Substitutions in a Small Helical Protein Designed Against a DUF4890 Domain

The target is a DUF4890 domain-containing protein from the bacterium Algoriphagus. The design is a 77-residue helical protein meant to sit against it. These structures and outcomes come from calculation; nobody has measured this binding.

Target sequence: MKNWILGAALMTLISLGAHAQQQQRRAATPEERATRMTERMAQELQLSEQQKKEIYAIHLERAQKRMADQEAQKAEMQARKETMKAEEQKVLEVLTEEQRKKWEEIKLEQRDRRRPQGAIEDRGRMPHRRMRGGSN

Starting design: SIEDALRELKEALMDYDYYGGDLDRDEAVALMEAILRRNGIDVPKDVLEDLADEYDEEDWFALSNAVEDYLYDELAQ

Here is the predicted structure of the unmutated complex.
């Protein structure tokens, strides 16, 4: 009776699943985000078909603008990174080989100090108190 | 604000990228949690863990974009 409908739905599900596996952690497209938000609103507010069309267009435009802004920010920060690299190269050209090695060590040390910590150091709960009176 | 939190996160991620350091998953969670909480945004830990899976040392914008999309799509309605 409706075998082609069942087959189409199955092929769609298979395609979506394969796509997700190939592109793990890929952000949703503007269209996918707009669809989800429109469907959520349509279900909560019982939107007419015309309202869904109009709301979708609004969400899509907003999602597209956000993506464009994200790409522009990425380009700006990449250009800023290239400028910083060029300035660093000028500094390195003044240094001796030994000074460059020490500078690299200092930069690595700076990175290690700035690494995020899962919790702040707590004065009242010092973990090294595993044994009272400890190692005596 | 969301805008302040995202600016702070992107600046922190750029600093880590500049120094050539990678964040592991727990460090990415800690970074996001600290910045979001400082800006008055409370995101459940399990959501932060899912977002941290978007961190890519070759494209750190993937993490900041995932956080931005979450905050605007799920919290700022």
């Amino acid at each position: 009776m409706k075998n082609w409908i069942l087959g189409a739905a199955l092929m769609t599900l298979i395609s979506l699943g394969a796509h997700a596996q190939q592109q793990q952690r890929r952000a949703a497209t503007p269209e996918e985000r707009a669809t989800r938000m429109t469907e959520r609103m349509a279900q909560e507010l019982q939107l007419s078909e015309q309202q869904k069309k109009e709301i979708y267009a609004i969400h899509l435009e907003r999602a597209q603008k956000r993506m464009a802004d994200q790409e522009a920010q990425k380009a700006e920060m990449q250009a800023r990174k290239e400028t910083m690299k060029a300035e660093e190269q000028k500094v390195l050209e003044v240094l001796t080989e030994e000074q460059r090695k020490k500078w690299e060590e200092i930069k690595l040390e700076q990175r290690d100090r700035r690494r995020p910590q899962g919790a702040i150091e707590d004065r009242g709960r010092m973990p090294h108190r595993r044994m009272r009176g400890g190692s005596n | 604000s969301i805008e302040d939190a995202l600016r702070e996160l992107k600046e922190a991620l750029m600093d880590y990228d500049y120094y050539g350091g990678d964040l592991d998953r727990d460090e990415a969670v800690a970074l996001m949690e600290a910045i979001l909480r400082r800006n008055g945004i409370d995101v459940p830990k399990d959501v932060l863990e899912d977002l941290a899976d978007e961190y890519d040392e070759e494209d750190w914008f993937a993490l900041s974009n995932a956080v931005e999309d979450y905050l605007y799509d799920e919290l700022a309605q």

The target's surface sets a chemical problem. Its helices present many arginines and lysines, among them Arg33, Arg36, Arg40, Arg66, Lys74, Arg80, Lys81 and Arg114, with a few greasy spots such as Met77 and Met84 between them. A loop adds Arg115 and Pro116. A binder has to answer the positive charge and also find something to pack on. The starting design uses acids, tyrosines and a few hydrophobic residues. Each trial below changes the reference, meaning the best design so far, which at first is the starting design.

Trial 1. The substitutions are Ala30His and Tyr72Asp. In the reference, Ala30 on helix 2 just grazes the target's Pro116, while Tyr72 on helix 4 packs against the target's Arg66. The variant comes out behind in the prediction, so the reference stands. Asp72 forms salt bridges with target Arg33, Arg62 and Arg66, and His30 makes only marginal contact with Pro116 and Gln117. The binder also shifts, and neighbouring Asp73 loses its salt bridge to Arg66. Perhaps the new charge pairs partly replace an old one while the aromatic ring is lost.

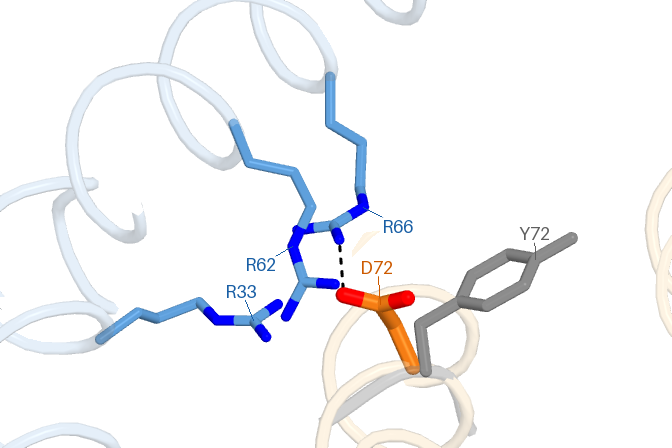
Close-up of Tyr72Asp with target Arg33, Arg62 and Arg66, the old binder laid onto the new pose; the old side chain is gray, the new one orange and the target's residues blue. Each close-up shows one of several predicted models, with close polar atoms joined by dashes; a bond that most other predictions lack is treated as absent in the text.

Trial 2. Four substitutions arrive together: Tyr19Phe, Glu54Trp, Glu68Gln and Gln77Tyr. Tyr19 packs on target Arg111, Glu68 packs on target Arg66 and Gln70 and hydrogen-bonds to Gln70, and Glu54 and Gln77 have only slight contact with the target. Computed binding stays about level, and the reference is kept. Phe19 packs on target Lys107, Gln110, Arg111 and Arg114, Trp54 packs on Arg25, Arg26 and Ala27, and Gln68 keeps its predecessor's contacts. Tyr16, though unchanged, no longer packs on Pro116. The gains and losses may roughly cancel.

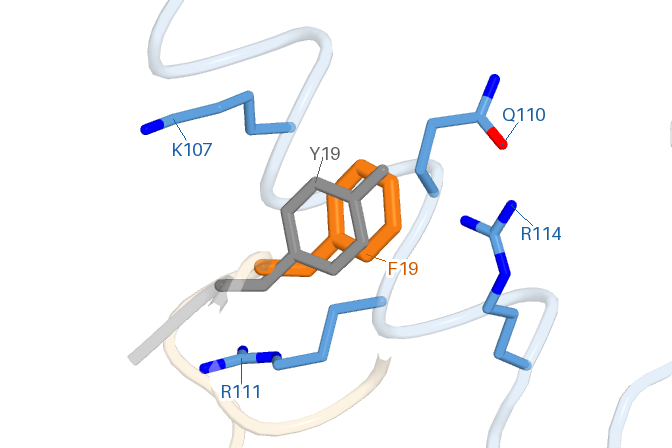
Close-up of Tyr19Phe with target Lys107, Gln110, Arg111 and Arg114.

Trial 3. The substitutions are Tyr16Ser, Glu27Gln, Glu54Gly and Glu68Ile. Tyr16, on helix 1, hydrogen-bonds to the backbone of target Arg114 and packs on Arg114, Arg115 and Pro116. Glu27 pairs its charge with target Arg115 and packs on Pro116. Glu68 engages target Arg66 and Gln70, and Glu54 does little. The variant is much less likely to bind, by the model, and is set aside. No trustworthy arrangement emerges, so there are no new contacts to read. A large aromatic and two acids facing a basic surface are gone, a plausible cause that cannot be split among the four.

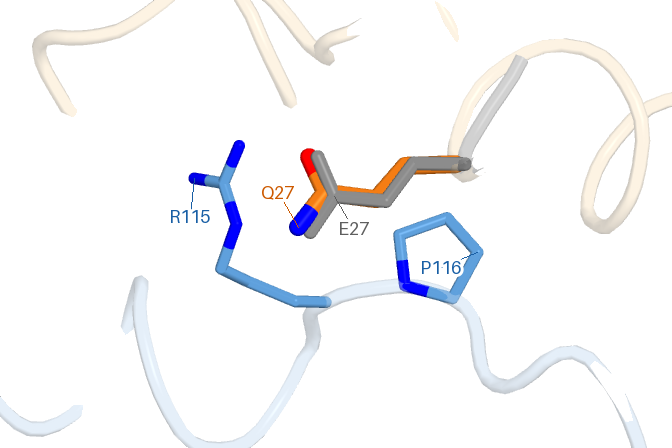
Close-up of Glu27Gln with target Arg115 and Pro116, the variant laid onto the earlier design's pose.

Trial 4. Here the substitutions are Gly21Ile, Glu54Phe, Asn65Ser and Asp69Asn. Gly21, in the loop after helix 1, and Glu54, on helix 3, scarcely meet the target. Asn65 packs on target Gln70. Asp69 forms salt bridges with target Arg33 and Arg66, packs on Arg33 and hydrogen-bonds to Gln70. The variant comes out ahead in the prediction, and all four substitutions carry forward into the new reference. Ile21 packs on target Arg111, Arg114 and Arg115, and Phe54 packs on Ala27. Asn69 gives up the salt bridges but hydrogen-bonds to both Arg33 and Gln70, while Ser65 has little contact. Added nonpolar surface at positions 21 and 54 may outweigh the lost charge pairs, though no trial separates the four.

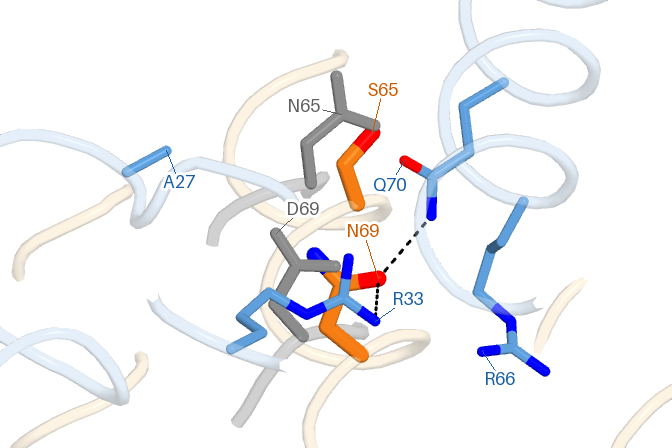
Close-up of Asp69Asn and Asn65Ser with target Ala27, Arg33, Arg66 and Gln70.

Trial 5. Two helix 4 residues change: Phe61Glu and Glu74Trp. In the reference, Phe61 packs on target Gln70, Gln73, Lys74 and Met77, and Glu74 makes salt bridges with target Arg36 and Arg40. Computed binding goes down sharply, and the reference stays. The model finds no dependable placement for the variant. One reading is that each site received the wrong chemistry, with a charge where a ring had packed and a ring where a charge had paired.

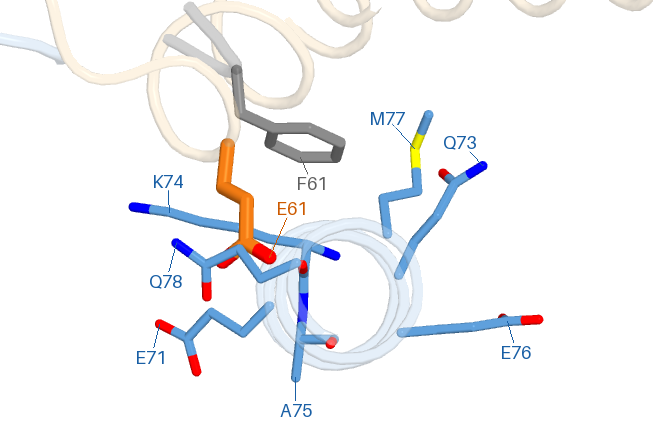
Close-up of Phe61Glu with target Glu71, Gln73, Lys74, Ala75, Glu76, Met77 and Gln78, the variant laid onto the earlier design's pose.

Trial 6. The substitutions are Tyr19Trp and Gly20Glu, at the end of helix 1 and the start of the loop. Tyr19 now hydrogen-bonds to and packs on target Arg114, and Gly20 offers a backbone hydrogen bond to target Arg111. The prediction barely separates variant from reference, so nothing is carried forward. Trp19 packs on target Lys107 and Arg114 and adds a backbone hydrogen bond to Arg111. Glu20 keeps the backbone bond of the glycine. Position 19 probably accepts the change because it still holds a large aromatic.

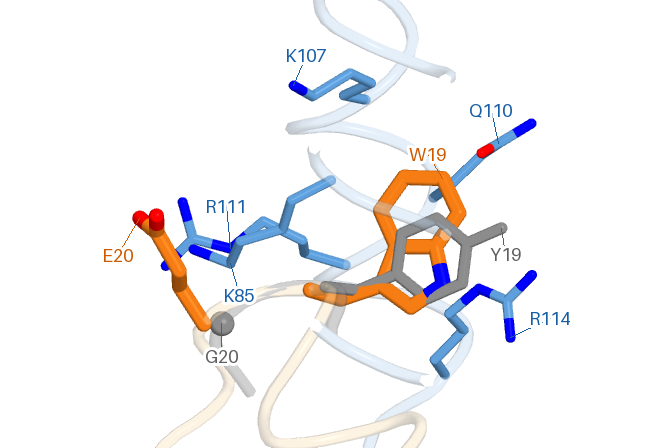
Close-up of Tyr19Trp and Gly20Glu with target Lys85, Lys107, Gln110, Arg111 and Arg114.

Trial 7. Position 19 changes again, in the set Tyr19Val, Glu57Ser, Glu58Met and Tyr72Lys. Tyr19 holds target Arg114 by packing and a hydrogen bond, Tyr72 packs on target Arg66, and Glu57 and Glu58 have no steady contact with the target. The variant is predicted to weaken binding greatly, and the reference remains. Its pose cannot be relied on. Lys72 would bring positive charge towards an arginine, and Val19 has neither ring nor hydroxyl; either could contribute.

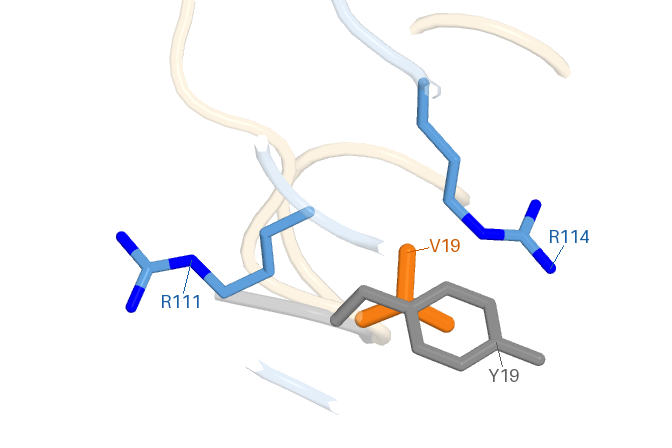
Close-up of Tyr19Val with target Arg111 and Arg114, the variant laid onto the earlier design's pose.

Trial 8. The substitutions are Arg25Glu, Glu68Asn, Asn69Gln and Tyr72Glu. The binder's own Arg25 has no lasting contact with the target. Glu68 packs on target Arg66 and Gln70 and hydrogen-bonds to Gln70, Asn69 hydrogen-bonds to target Arg33 and Gln70, and Tyr72 packs on Arg66. By the model, this variant is far less likely to bind, and it is dropped without a credible pose. Three adjacent contacts on helix 4 change at once, so the cause stays open; the loss of the Tyr72 ring is one candidate.

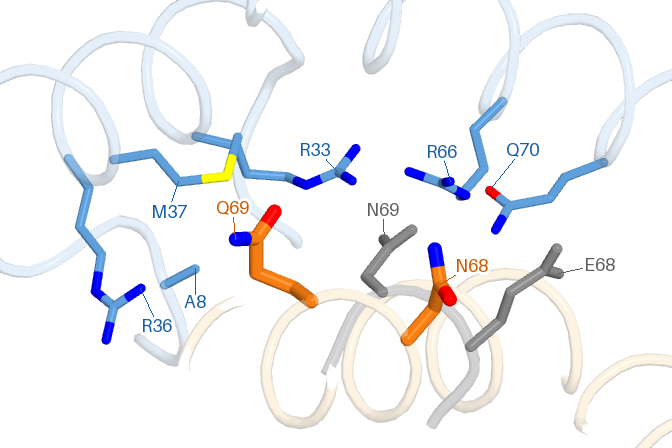
Close-up of Asn69Gln and Glu68Asn with target Ala8, Arg33, Arg36, Met37, Arg66 and Gln70, the variant laid onto the earlier design's pose.

Trial 9. The pair is Phe54Leu and Asn69Ser. Phe54 packs on target Ala27, and Asn69 hydrogen-bonds to target Arg33 and Gln70 while packing on Arg33. The variant falls behind in the prediction, and the reference holds. Leu54 packs on target Arg25 and Arg26. Ser69 still packs on Arg33 but makes neither hydrogen bond. The binder moves, and Ser65 gains packing and a backbone hydrogen bond on Gln70. Serine's shorter side chain may explain the lost bonds at position 69, though Leu54 could share in the result.

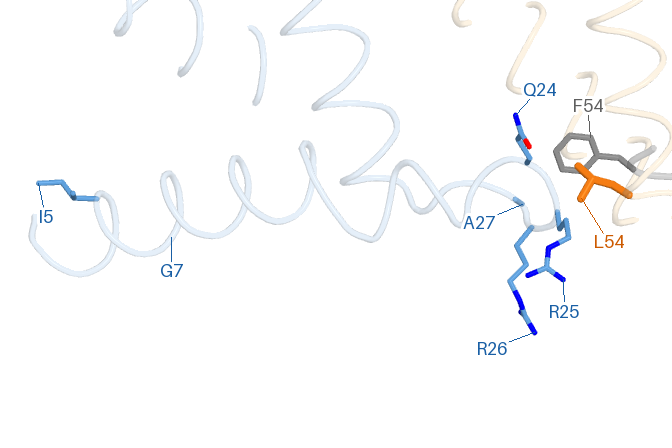
Close-up of Phe54Leu with target Ile5, Gly7, Gln24, Arg25, Arg26 and Ala27.

Trial 10. The substitutions are Lys10Leu, Glu27Leu, Phe54Tyr and Glu57Lys. Lys10, on helix 1, hydrogen-bonds to target Gln73 and packs on Gln73 and Met77. Glu27 forms a salt bridge with target Arg115 and packs on Arg115, Pro116 and Ala119. Phe54 packs on target Ala27, and Glu57 touches nothing steadily. Computed binding drops a long way, leaving the reference in place and no pose worth interpreting. Leucine cannot supply the polar contacts made by Lys10 or Glu27, which may matter here.

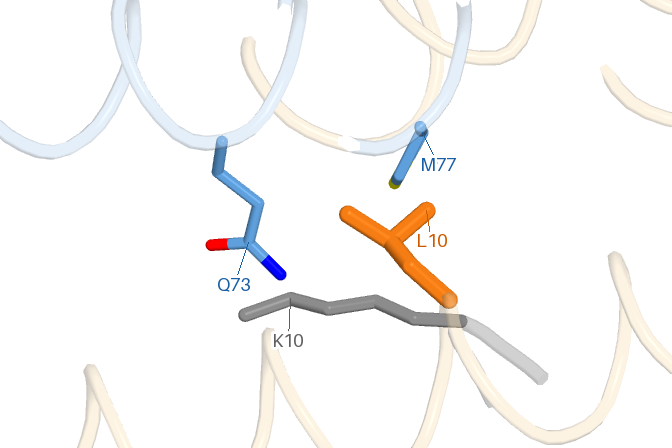
Close-up of Lys10Leu with target Gln73 and Met77.

Trial 11. The substitutions are Met14Phe and Ala34Arg. Met14, in the middle of helix 1, packs on target Met77 and Arg80, while Ala34 on helix 2 has no steady contact with the target. The variant is predicted to strengthen binding, and both substitutions join the reference. Phe14 packs on target Met77, Arg80, Lys81 and Met84, and Arg34 only brushes Pro116. Unchanged Asp73 gains a salt bridge with target Arg36. The broader contact of an aromatic ring at position 14 is a likely contributor, but Ala34Arg was not tested apart from it.

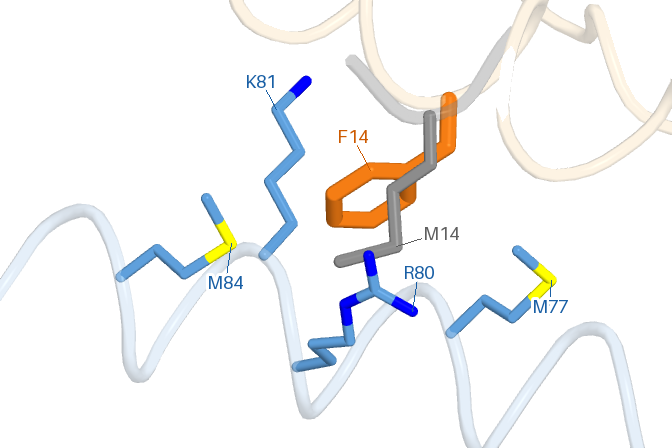
Close-up of Met14Phe with target Met77, Arg80, Lys81 and Met84.

Trial 12. The set is Lys10Leu, Asp22Asn, Glu57Asp and Phe61Tyr. Lys10 bonds to target Gln73 and packs on Gln73 and Met77, Asp22 gives a backbone hydrogen bond to target Arg115, and Phe61 packs on target Gln70, Gln73, Lys74 and Met77. Glu57 is idle. The variant lands far behind in the prediction and is not kept. The binder shifts: Leu10 packs only on Met77, while Asn22 and Tyr61 have no steady target contact. The salt bridge from Glu11 to target Arg80 also goes. Losing the polar end of Lys10 may help unseat the binder, but four substitutions share the result.

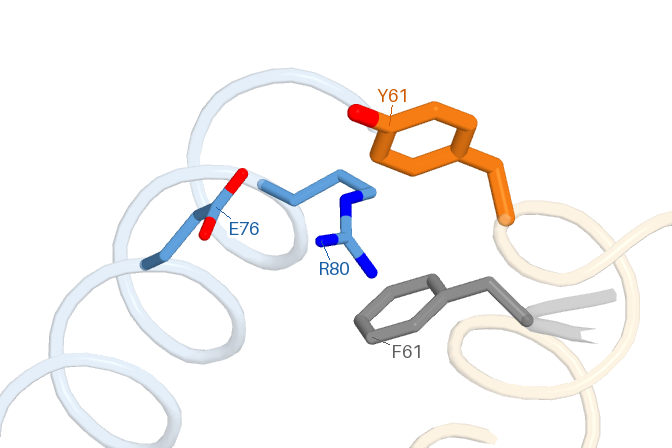
Close-up of Phe61Tyr with target Glu76 and Arg80, the old binder laid onto the new pose.

Trial 13. The substitutions are Glu11Met, Tyr19Ile, Glu27Leu and Phe61His. Glu11 and Glu27 make salt bridges with target Arg80 and Arg115, and Glu27 also packs on Pro116. Tyr19 bonds to and packs on target Arg114, and Phe61 packs on target Gln70, Gln73, Lys74 and Met77. The model makes this variant much less likely to bind, and the reference survives. It offers no pose to trust. Two acids that had paired with arginines are replaced by nonpolar residues, which could well be costly.

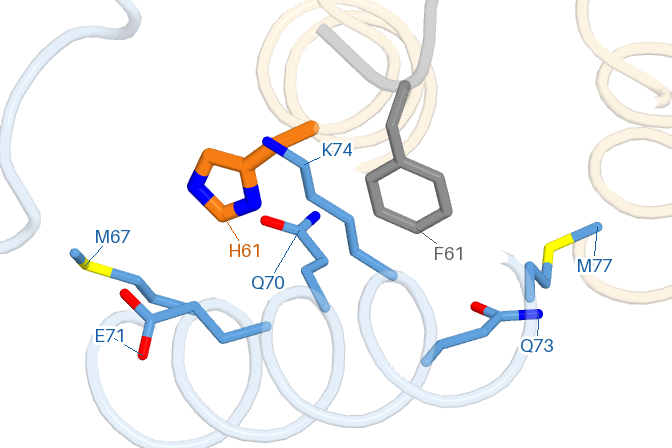
Close-up of Phe61His with target Met67, Gln70, Glu71, Gln73, Lys74 and Met77, the variant laid onto the earlier design's pose.

Trial 14. Phe61Tyr returns, this time with Asp24Thr. Phe61 has the same four packing partners on the target as before, and Asp24, in the loop, has no steady contact. Variant and reference finish about even, so the reference is unchanged. Tyr61 packs on target Gln70, Gln73, Lys74 and Met77 and adds a hydrogen bond to Gln73. Thr24 still touches nothing steadily, and Tyr16 gains packing on Arg115. Tyrosine keeps the ring, which probably explains why it is tolerated, and this makes Phe61Tyr an unlikely sole cause of the fall in trial 12.

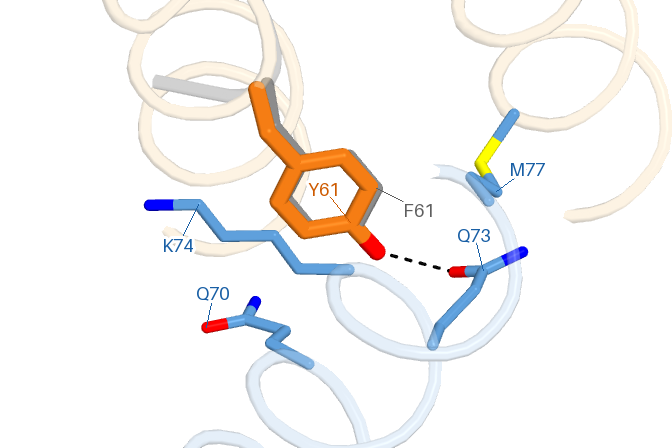
Close-up of Phe61Tyr with target Gln70, Gln73, Lys74 and Met77.

Trial 15. The substitutions are Lys10Ser, Tyr19Leu, Asn69His and Glu74Gln. Lys10 holds target Gln73 and Met77, Tyr19 holds target Arg114, Asn69 bonds to target Arg33 and Gln70, and Glu74 forms salt bridges with target Arg36 and Arg40. Computed binding goes down by a large margin, and the reference stays. No firm pose results. Glutamine carries no charge to pair with the two arginines, one plausible loss among several.

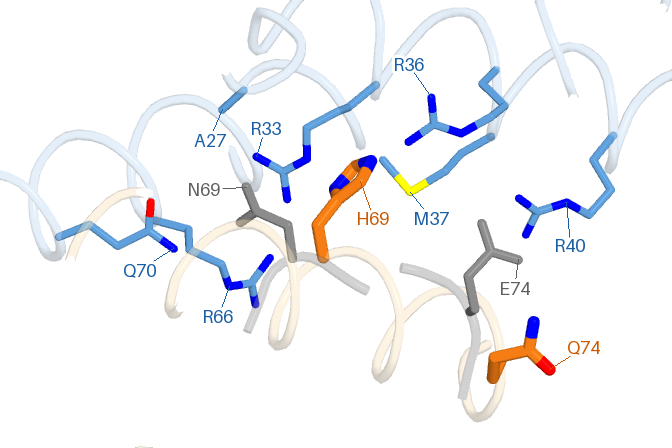
Close-up of Asn69His and Glu74Gln with target Ala27, Arg33, Arg36, Met37, Arg40, Arg66 and Gln70, the variant laid onto the earlier design's pose.

Trial 16. The pair is Lys10Thr and Asp26Ile. Lys10 hydrogen-bonds to target Gln73 and packs on Gln73 and Met77; Asp26, on helix 2, has no steady target contact. The variant is predicted to bind far more weakly, and the reference is retained. Thr10 keeps the hydrogen bond but not the packing, and Ile26 still has no steady contact. The binder shifts, Phe14 loses its packing on target Arg80 and Met84, and Asp15 loses its salt bridge with Arg114. New polar contacts, including one from Glu3 to Arg66, do not make up for this. Threonine may simply be too short to replace lysine's packing.

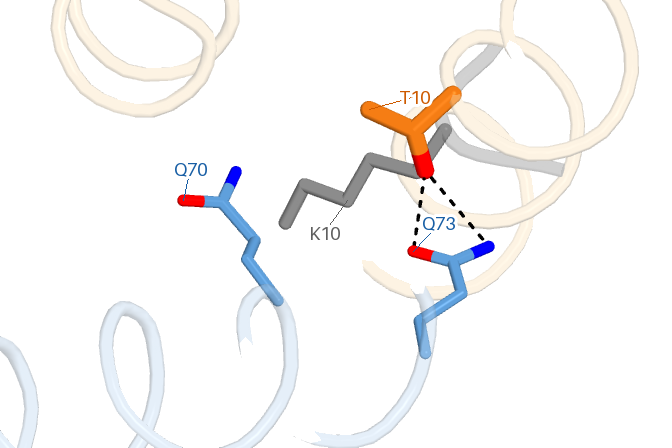
Close-up of Lys10Thr with target Gln70 and Gln73, the old binder laid onto the new pose.

The best design overall is the reference that came out of trial 11. It differs from the start by Met14Phe, Gly21Ile, Ala34Arg, Glu54Phe, Asn65Ser and Asp69Asn, and is predicted to bind far better than the start.

Final design: SIEDALRELKEALFDYDYYGIDLDRDEAVALMERILRRNGIDVPKDVLEDLADFYDEEDWFALSSAVENYLYDELAQ

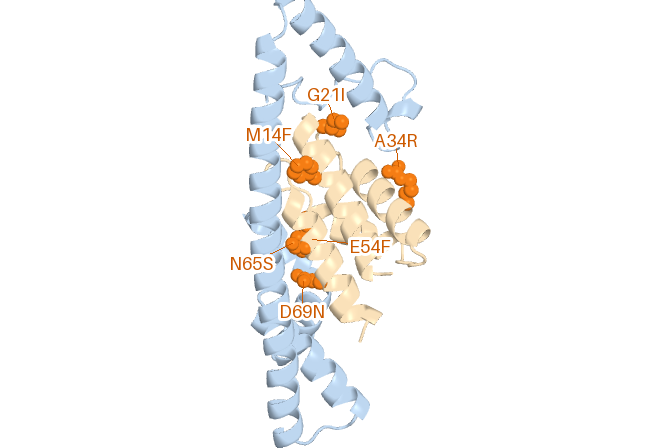
The whole final complex, with the target pale blue, the binder pale orange and the side chains that differ from the start shown as orange spheres.

What this target wants from a binder, as far as the predictions go, is a set of acids for its arginines and a set of rings and nonpolar side chains for the surfaces between them. Binder Glu11, Asp15, Asp17, Glu27, Asp59, Asp73 and Glu74 all form salt bridges with the target. Replacements at 11, 27 and 74 appeared only in variants that fell far behind, always in company, so keeping those acids is favored but not proven. More acid is not automatically better: Tyr72Asp gained salt bridges in a variant that ranked worse, and Asp69Asn lost them in one that ranked better.

Aromatics suit positions 19 and 61. Phenylalanine and tryptophan held level at 19, as did tyrosine at 61 in trial 14, while the nonaromatic replacements at 19, and glutamate or histidine at 61, came only with large losses. Tyr72 is also best kept, since aspartate, lysine and glutamate all accompanied declines. Phenylalanine at 14 and isoleucine at 21 add packing and came in with improvements. Position 54 has accepted phenylalanine and tryptophan.

Position 10 favors lysine, which both bonds to Gln73 and packs on Met77; leucine, serine and threonine each came with a large predicted loss. Position 69 favors asparagine over the serine, glutamine and histidine tried. The predictions advise against trading paired acids for nonpolar residues, placing charge where Phe61 packs, or adding positive charge beside the target's arginines. Most of these substitutions were tested in groups, so single changes would be the clearest next test.